The target is endoribonuclease L-PSP from Paracoccaceae.

Target sequence: MYHEVIESPEAPLPLGTYTQARKAGNMIFLSGQAPIDPVEGSLAACTPEVQIRQCLKNLAAVARQAGGSLDDVVKVTVFLTDFGDFPIVNRCMAEFFSEPYPARSAVGAVALPAGGAVAIEAIMMLETC

Starting nanobody, numbered sequentially along its chain: DVQLVESGGGLVQPGGSLRLSCAASGDISTLNYMGWYRQAPGKQRELVATIFRNGKLFYADSVKGRFTISRDNAKNTVYLQMNSLRPEDTAVYYCNAKTAVSDTTLEYYWGQGTLVTVSS

In silico complex, binder last:
Amino acid sequence: MYHEVIESPEAPLPLGTYTQARKAGNMIFLSGQAPIDPVEGSLAACTPEVQIRQCLKNLAAVARQAGGSLDDVVKVTVFLTDFGDFPIVNRCMAEFFSEPYPARSAVGAVALPAGGAVAIEAIMMLETC
Amino acid sequence: DVQLVESGGGLVQPGGSLRLSCAASGDISTLNYMGWYRQAPGKQRELVATIFRNGKLFYADSVKGRFTISRDNAKNTVYLQMNSLRPEDTAVYYCNAKTAVSDTTLEYYWGQGTLVTVSS
């Protein structure tokens, strides 16, 4: 049965041994999103703000395909190659999420997929049908 | 290499219908996804509909219930039936195909575009 696998062409299509998201009961685990523009298939423009926004847009597209929205996200993990970008993450998340905000970890990384400055993964919970 | 040729665009009144065609040729045996995007003047290109290799379909919310994507495998052609057209559907419509060329890379192919104008 394939209802546990979530795939949205409004987010970068997966390559390799992963899916955009997996549903397990009422929890949905979203793969980390690189700042890839799903229309062009390439890294979004160079500024950290544009890349952070692209990651969030990609997560939002997968969340919609899962039957929810970013409002159903309970946890995010943010990976940054430059922690000086953290204030930008805060501004972008305030724009994309409603209160109460998801639980959050922020982690410094040496490198990220596609050479991006940021990647973001998420966990969602859908309460009822 | 893959070549995509769109046809079927034109001028139509609100509420009207058009059928777009996208014929694929070249090395098409490995196409993973085919679909339609559109770009209105001054706007970014946006996804309209996708047909997956396994036959699953996706539609943007703005066109659900009005547009239907379909595929004729014998002709390697993808169609977009557009019904109940509105002025906001006016755009250049592009056929797109995507195929994996490595474990980490999708190759994107685009047609030249076909103009759809919806006005009185």
């Amino acid at each position: 049965m394939y209802h546990e696998v979530i795939e949205s062409p409004e987010a970068p299509l997966p390559l390799g041994t992963y899916t955009q998201a997996r549903k397990a009961g009422n929890m949905i685990f979203l793969s980390g999103q690189a700042p890839i523009d799903p229309v062009e298939g390439s890294l979004a423009a160079c500024t950290p703000e544009v890349q952070i926004r692209q990651c969030l847009k990609n997560l939002a597209a997968v969340a919609r395909q899962a039957g929810g929205s970013l409002d159903d996200v309970v946890k995010v993990t943010v990976f940054l190659t430059d922690f000086g970008d953290f204030p930008i993450v805060n501004r972008c998340m305030a724009e994309f999420f409603s209160e109460p905000y998801p639980a959050r970890s922020a982690v410094g990384a040496v490198a990220l997929p596609a050479g991006g400055a940021v990647a973001i993964e998420a966990i969602m919970m859908l309460e009822t049908c | 290499d893959v070549q995509l040729v769109e046809s079927g665009g034109g001028l139509v009144q609100p509420g009207g219908s058009l059928r777009l065609s996208c014929a694929a040729s070249g090395d098409i045996s490995t196409l993973n996804y085919m679909g339609w995007y559109r770009q209105a003047p001054g706007k970014q290109r946006e996804l309209v509909a996708t047909i997956f290799r396994n036959g699953k379909l996706f539609y943007a919310d703005s066109v659900k219930g009005r547009f239907t994507i379909s595929r004729d495998n014998a002709k390697n052609t993808v169609y977009l039936q557009m019904n109940s057209l509105r002025p906001e559907d006016t755009a250049v419509y592009y056929c797109n195909a995507k195929t994996a060329v490595s474990d980490t890379t999708l190759e994107y192919y685009w047609g030249q575009g076909t103009l759809v104008t919806v006005s009185s």

All structures and binding outcomes here are computed predictions, not measurements.

Q: The starting nanobody is the first reference. Its Lys98, in CDR3, rests against the target's Leu13. Characterise the predicted effect of K98M on binding.

A: Unfavourable: predicted binding suffers greatly. The mutant cannot be placed reliably on the target, so its contacts are unknown. Methionine should suit a leucine neighbour, which suggests that lysine supplies something beyond nonpolar contact, perhaps through its charge.

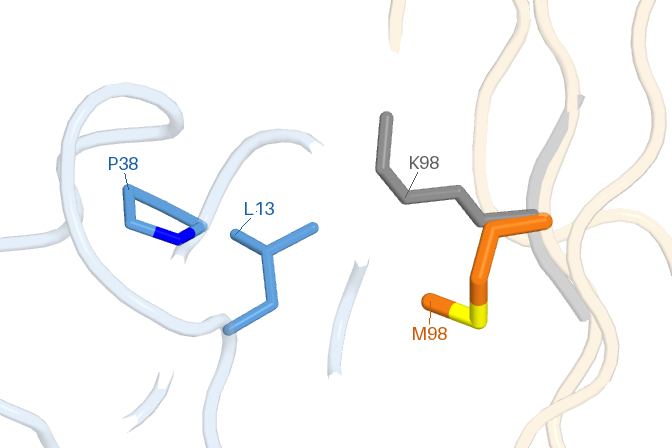
K98M laid onto the reference pose, with the old side chain gray, the new one orange, and the target's Leu13 and Pro38 blue. In every panel, a dashed line is a polar contact in that particular model; the description keeps to bonds found in a majority of the models.

Q: The binder's Tyr108, in CDR3, hydrogen-bonds to the backbone of the target's Pro38 and lies along Val39, Glu40 and Gly41. Does Y108W improve predicted binding, or is it a liability?

A: It's a serious liability in the prediction, and Tyr108 stays. No dependable complex emerges. Tryptophan lacks the hydroxyl, and its larger ring may fit poorly against this target loop.

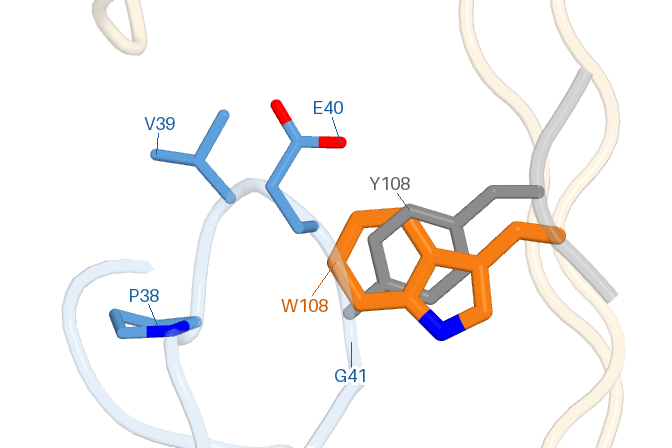
Y108W beside the target's Pro38, Val39, Glu40 and Gly41.

Q: In CDR2, the binder's Phe58 contacts the target's Pro9, Glu10 and Gln65. Should I expect F58Y to boost binding?

A: No, expect a steep decline. The mutant's position on the target is uncertain. The added hydroxyl may be costly to accommodate here, but there are no contacts to confirm this.

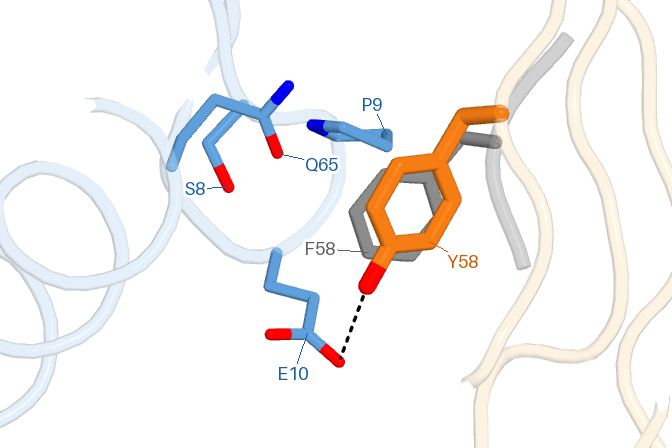
F58Y with the target's Ser8, Pro9, Glu10 and Gln65.

Q: The binder's Asp103, in CDR3, only grazes the target's Leu15 and Gly16. I'd welcome your opinion on whether D103I pushes predicted affinity up or down.

A: Down, in the prediction, and no trustworthy binding geometry results. So faint a contact hardly explains the loss. Aspartate may help shape CDR3, or suit an exposed position better than isoleucine does.

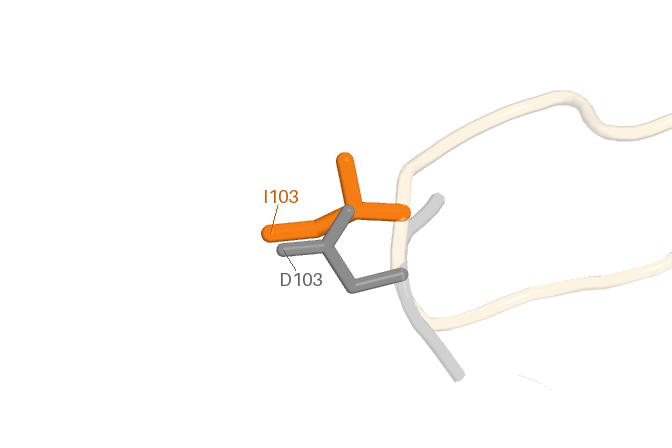
D103I, with no target residue close enough to draw.

Q: Return to the binder's Tyr108, which meets the target loop from Pro38 to Gly41. Characterise the predicted effect of Y108K.

A: Unfavourable: modelled binding falls sharply, and the starting design remains the reference. Lysine might seem a good partner for the target's Glu40, yet no convincing complex forms. Together with the tryptophan result, this suggests that the loop prefers tyrosine's particular ring size and hydroxyl.

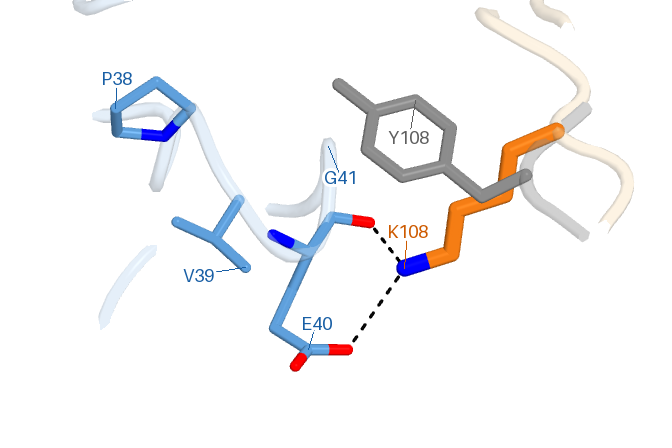
Y108K next to the target's Pro38, Val39, Glu40 and Gly41.

Q: The binder's Phe58 sits against the target's Pro9, Glu10 and Gln65. Does F58W improve modelled binding, or is it a liability?

A: It improves modelled binding greatly, and this mutant becomes the reference. Trp58 lies against the target's Pro9 and Glu10, with no steady Gln65 contact in this model. Aromatic faces pair well with proline rings, so the broader indole probably covers Pro9 more effectively.

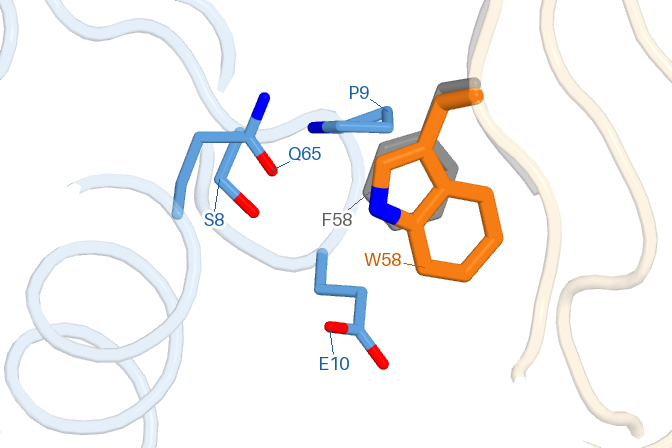
F58W alongside the target's Ser8, Pro9, Glu10 and Gln65.

Q: Also in CDR2, the binder's Phe52 presses against the target's Glu7 and Pro9. Should I expect F52N to boost binding?

A: No, expect a large decline, so Phe52 is kept. The mutant has no well-defined placement. A small polar amide probably cannot replace the surface that the phenyl ring offers the target's Pro9.

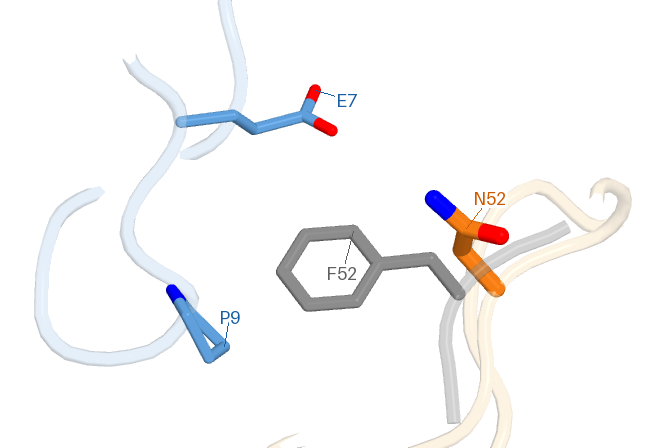
F52N near the target's Glu7 and Pro9.

Q: The binder's Ser102, in CDR3, brushes the target's Leu15. In your opinion, does S102D push computed affinity up or down?

A: Neither direction, the prediction suggests, and the reference keeps serine. Asp102 makes the same glancing contact with Leu15, so the new charge probably stays in solvent.

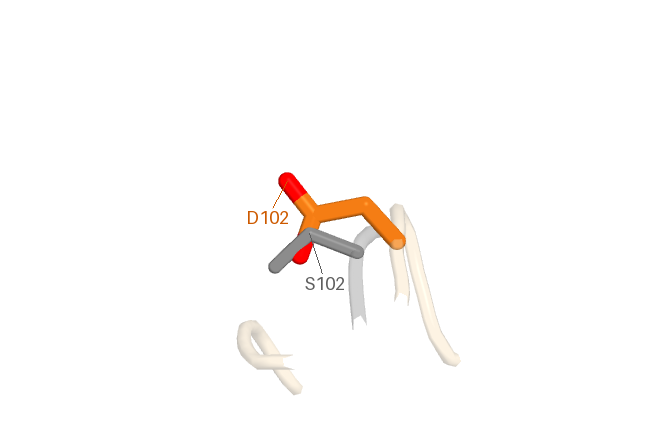
S102D, with no target residue within drawing range.

Q: The binder's Met34, in CDR1, makes no lasting contact with the target. Characterise the predicted effect of M34V.

A: Favourable: predicted binding improves, and the reference now carries M34V along with F58W. Val34 has no lasting target contact either, so direct contact does not explain the gain. This position usually points into a nanobody's core, where valine may help settle the loop bearing the binder's Tyr33.

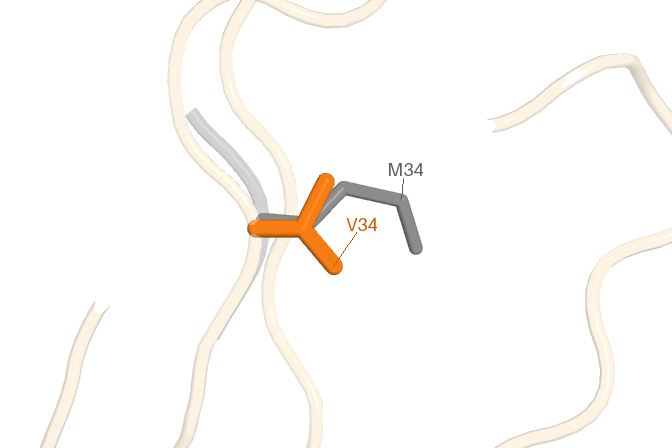
M34V, with no target residue near enough to show.

Q: The binder's Val101, in CDR3, has no persistent partner on the target. Does V101P improve predicted binding, or is it a liability?

A: It's predicted to be a major liability and is dropped. Pro101 gains no steady contact, and two are lost elsewhere: binder Asn32 with target Leu13, and binder Leu47 with target Glu10. Proline restricts the backbone, so it may reshape CDR3 and shift how the whole nanobody sits.

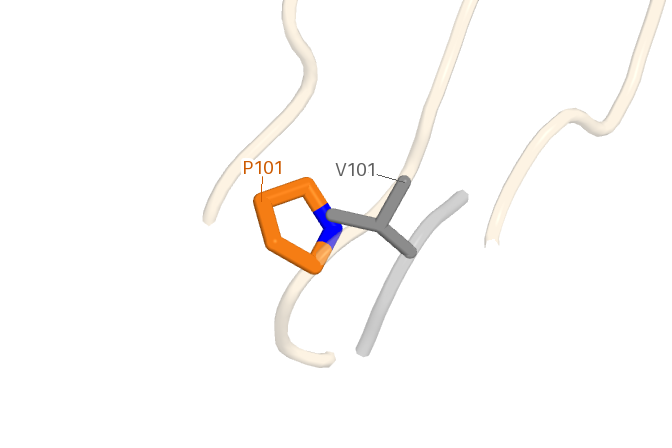
V101P, with no target residue close enough to appear.

Q: In the current reference, the binder's Trp58 lies against the target's Pro9 and Glu10 and also hydrogen-bonds to Gln65, in a target helix. Should I expect W58Y to boost binding?

A: No, expect a decline. Tyr58 touches all three residues and hydrogen-bonds to Glu10 instead of Gln65. Tyrosine can therefore fit in this background, but its hydrogen bond apparently does not make up for losing the indole.

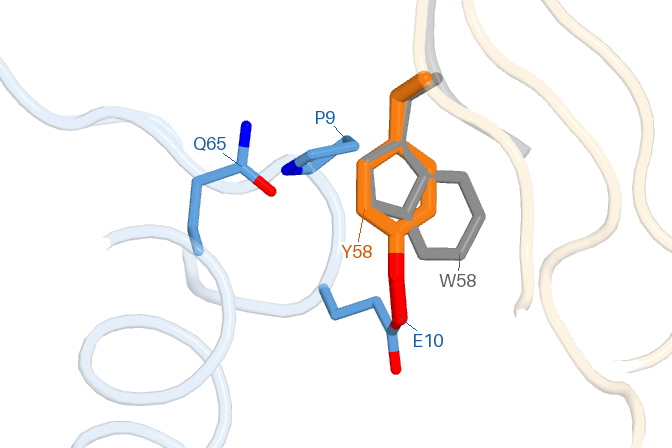
W58Y with the target's Pro9, Glu10 and Gln65.

Q: The binder's Ser102 still just skims the target's Leu15. I'd welcome your view on whether S102N moves predicted affinity up or down.

A: Neither, it seems: predicted affinity is about the same, and the reference stands. Asn102 has no steady contact with the target. As with aspartate, the side chain appears too peripheral to matter much.

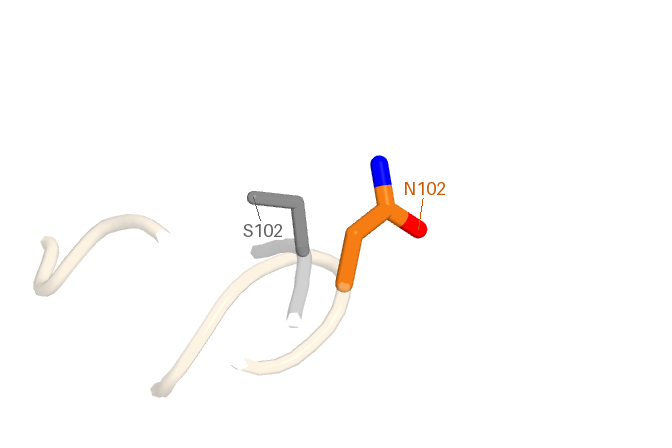
S102N, with no target residue near enough to draw.

Q: The binder's Trp58 covers the target's Pro9 and Glu10 and hydrogen-bonds to Gln65. Characterise the predicted effect of W58S.

A: Unfavourable: computed binding suffers badly, and Trp58 stays. No reliable bound arrangement is found. Serine can form hydrogen bonds but offers little surface, which supports the inference that tryptophan's broad face is what counts.

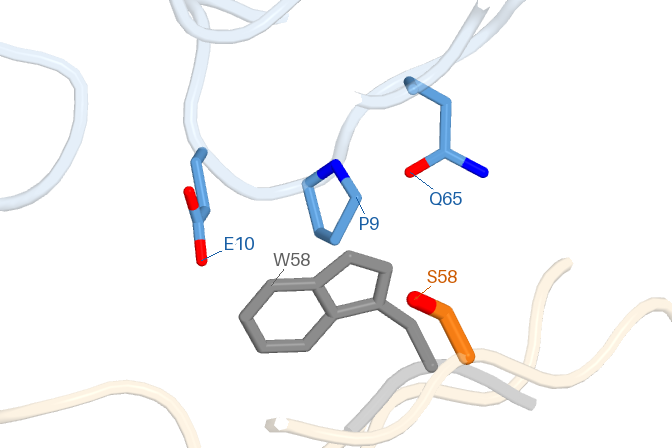
W58S beside the target's Pro9, Glu10 and Gln65.

Q: The binder's Tyr33, in CDR1, hydrogen-bonds to the target's Glu7 and nestles against Glu7, Pro9 and Leu13. Does Y33G improve predicted binding, or is it a liability?

A: It's a severe predicted liability, and the mutant cannot be positioned with confidence. Glycine removes both ring and hydroxyl and may also loosen CDR1. This substitution cannot separate those effects.

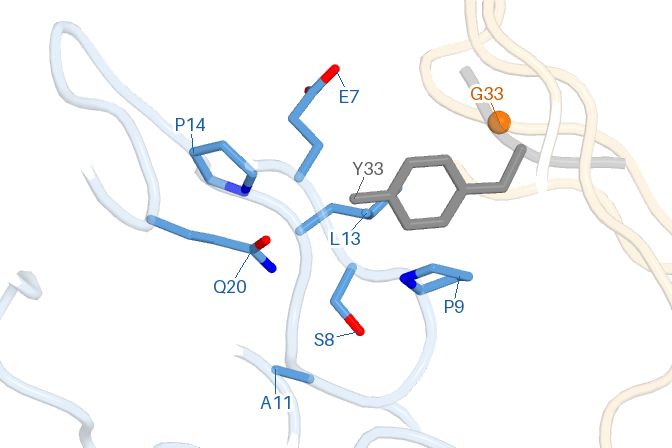
Y33G amid target residues including Glu7, Pro9 and Leu13.

Q: Take the binder's Tyr33 again, with its hydrogen bond to the target's Glu7 and its contacts with Pro9 and Leu13. Should I expect Y33I to boost binding?

A: No, expect a sharp decline, so tyrosine is retained. Ile33 keeps only the Leu13 contact, and the binder's Leu47 loses touch with the target's Glu10. Hydrophobicity alone seems insufficient, probably because engaging Glu7 and Pro9 takes tyrosine's length and hydroxyl.

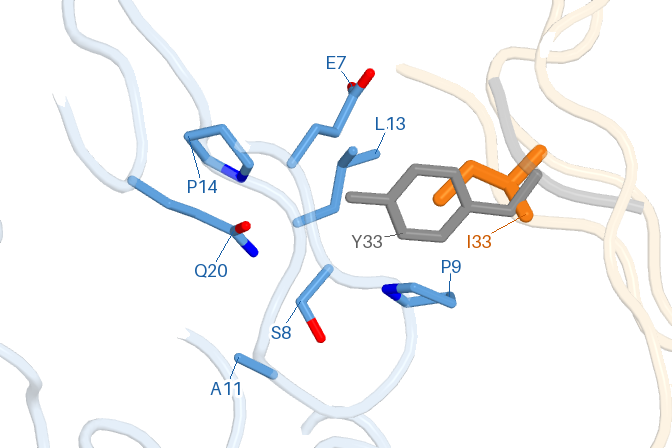
Y33I among target residues including Glu7, Pro9 and Leu13.

Q: The binder's Asn32, in CDR1, leans on the target's Leu13. Would you say N32D pushes modelled affinity up or down?

A: Neither direction: modelled affinity is about level, and the substitution is not adopted. Asp32 keeps the Leu13 contact, probably because it has nearly the same shape as asparagine.

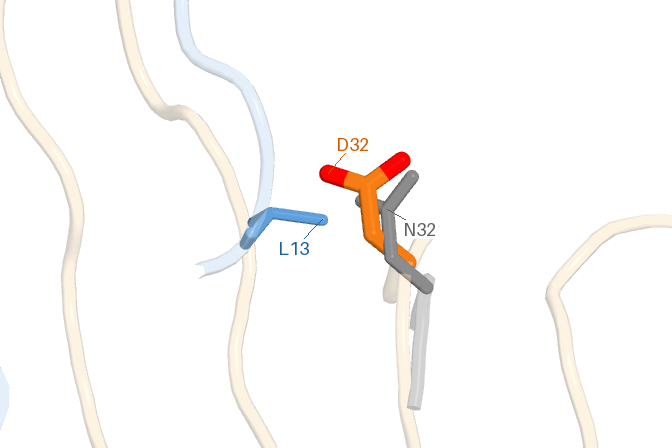
N32D next to the target's Leu13.

The best design overall carries M34V and F58W. It is predicted to bind far better than the starting nanobody, though confidence in its modelled interface is only moderate.

Final sequence: DVQLVESGGGLVQPGGSLRLSCAASGDISTLNYVGWYRQAPGKQRELVATIFRNGKLWYADSVKGRFTISRDNAKNTVYLQMNSLRPEDTAVYYCNAKTAVSDTTLEYYWGQGTLVTVSS

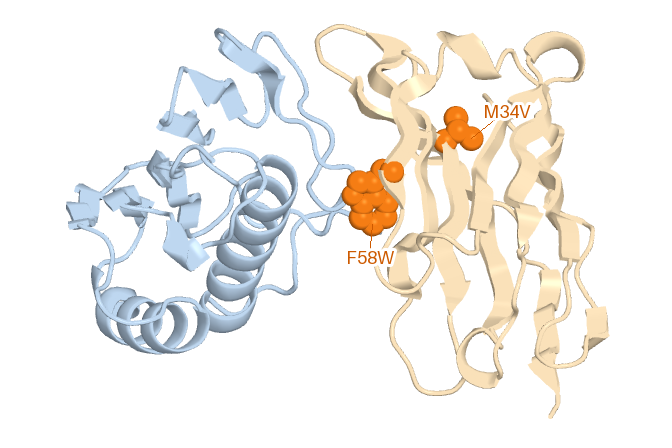
The whole final complex, with the target pale blue, the binder pale orange, and the binder's substituted Val34 and Trp58 side chains as orange spheres.

The predictions favour a binder that sets aromatic side chains against two loop stretches of the target. On the stretch from Glu7 to Leu15, the target's Pro9 is surrounded by the binder's Tyr33, Leu47, Thr50, Phe52 and Trp58, while the target's Leu13 meets the binder's Asn32, Tyr33 and Leu106. Among the residues tried, position 33 needs tyrosine, which combines a ring with a hydrogen bond to the target's Glu7. Position 52 prefers phenylalanine to a small amide, and position 58 does best with tryptophan, which can also reach the target's Gln65.

On the second stretch, the target's Val39 is held by the binder's framework residues Tyr37 and Trp110 and by Tyr108. Tyrosine is favoured at 108 over tryptophan or lysine, although its hydrogen bond to the target's Pro38 is absent from the final model.

Away from the main contacts, the predictions favour valine at binder position 34 and keeping Lys98 and Asp103, while the polar swaps tried at 32 and 102 make little difference. They argue against shrinking the interface aromatics, putting proline at 101, or assuming that a residue with little target contact is free to change.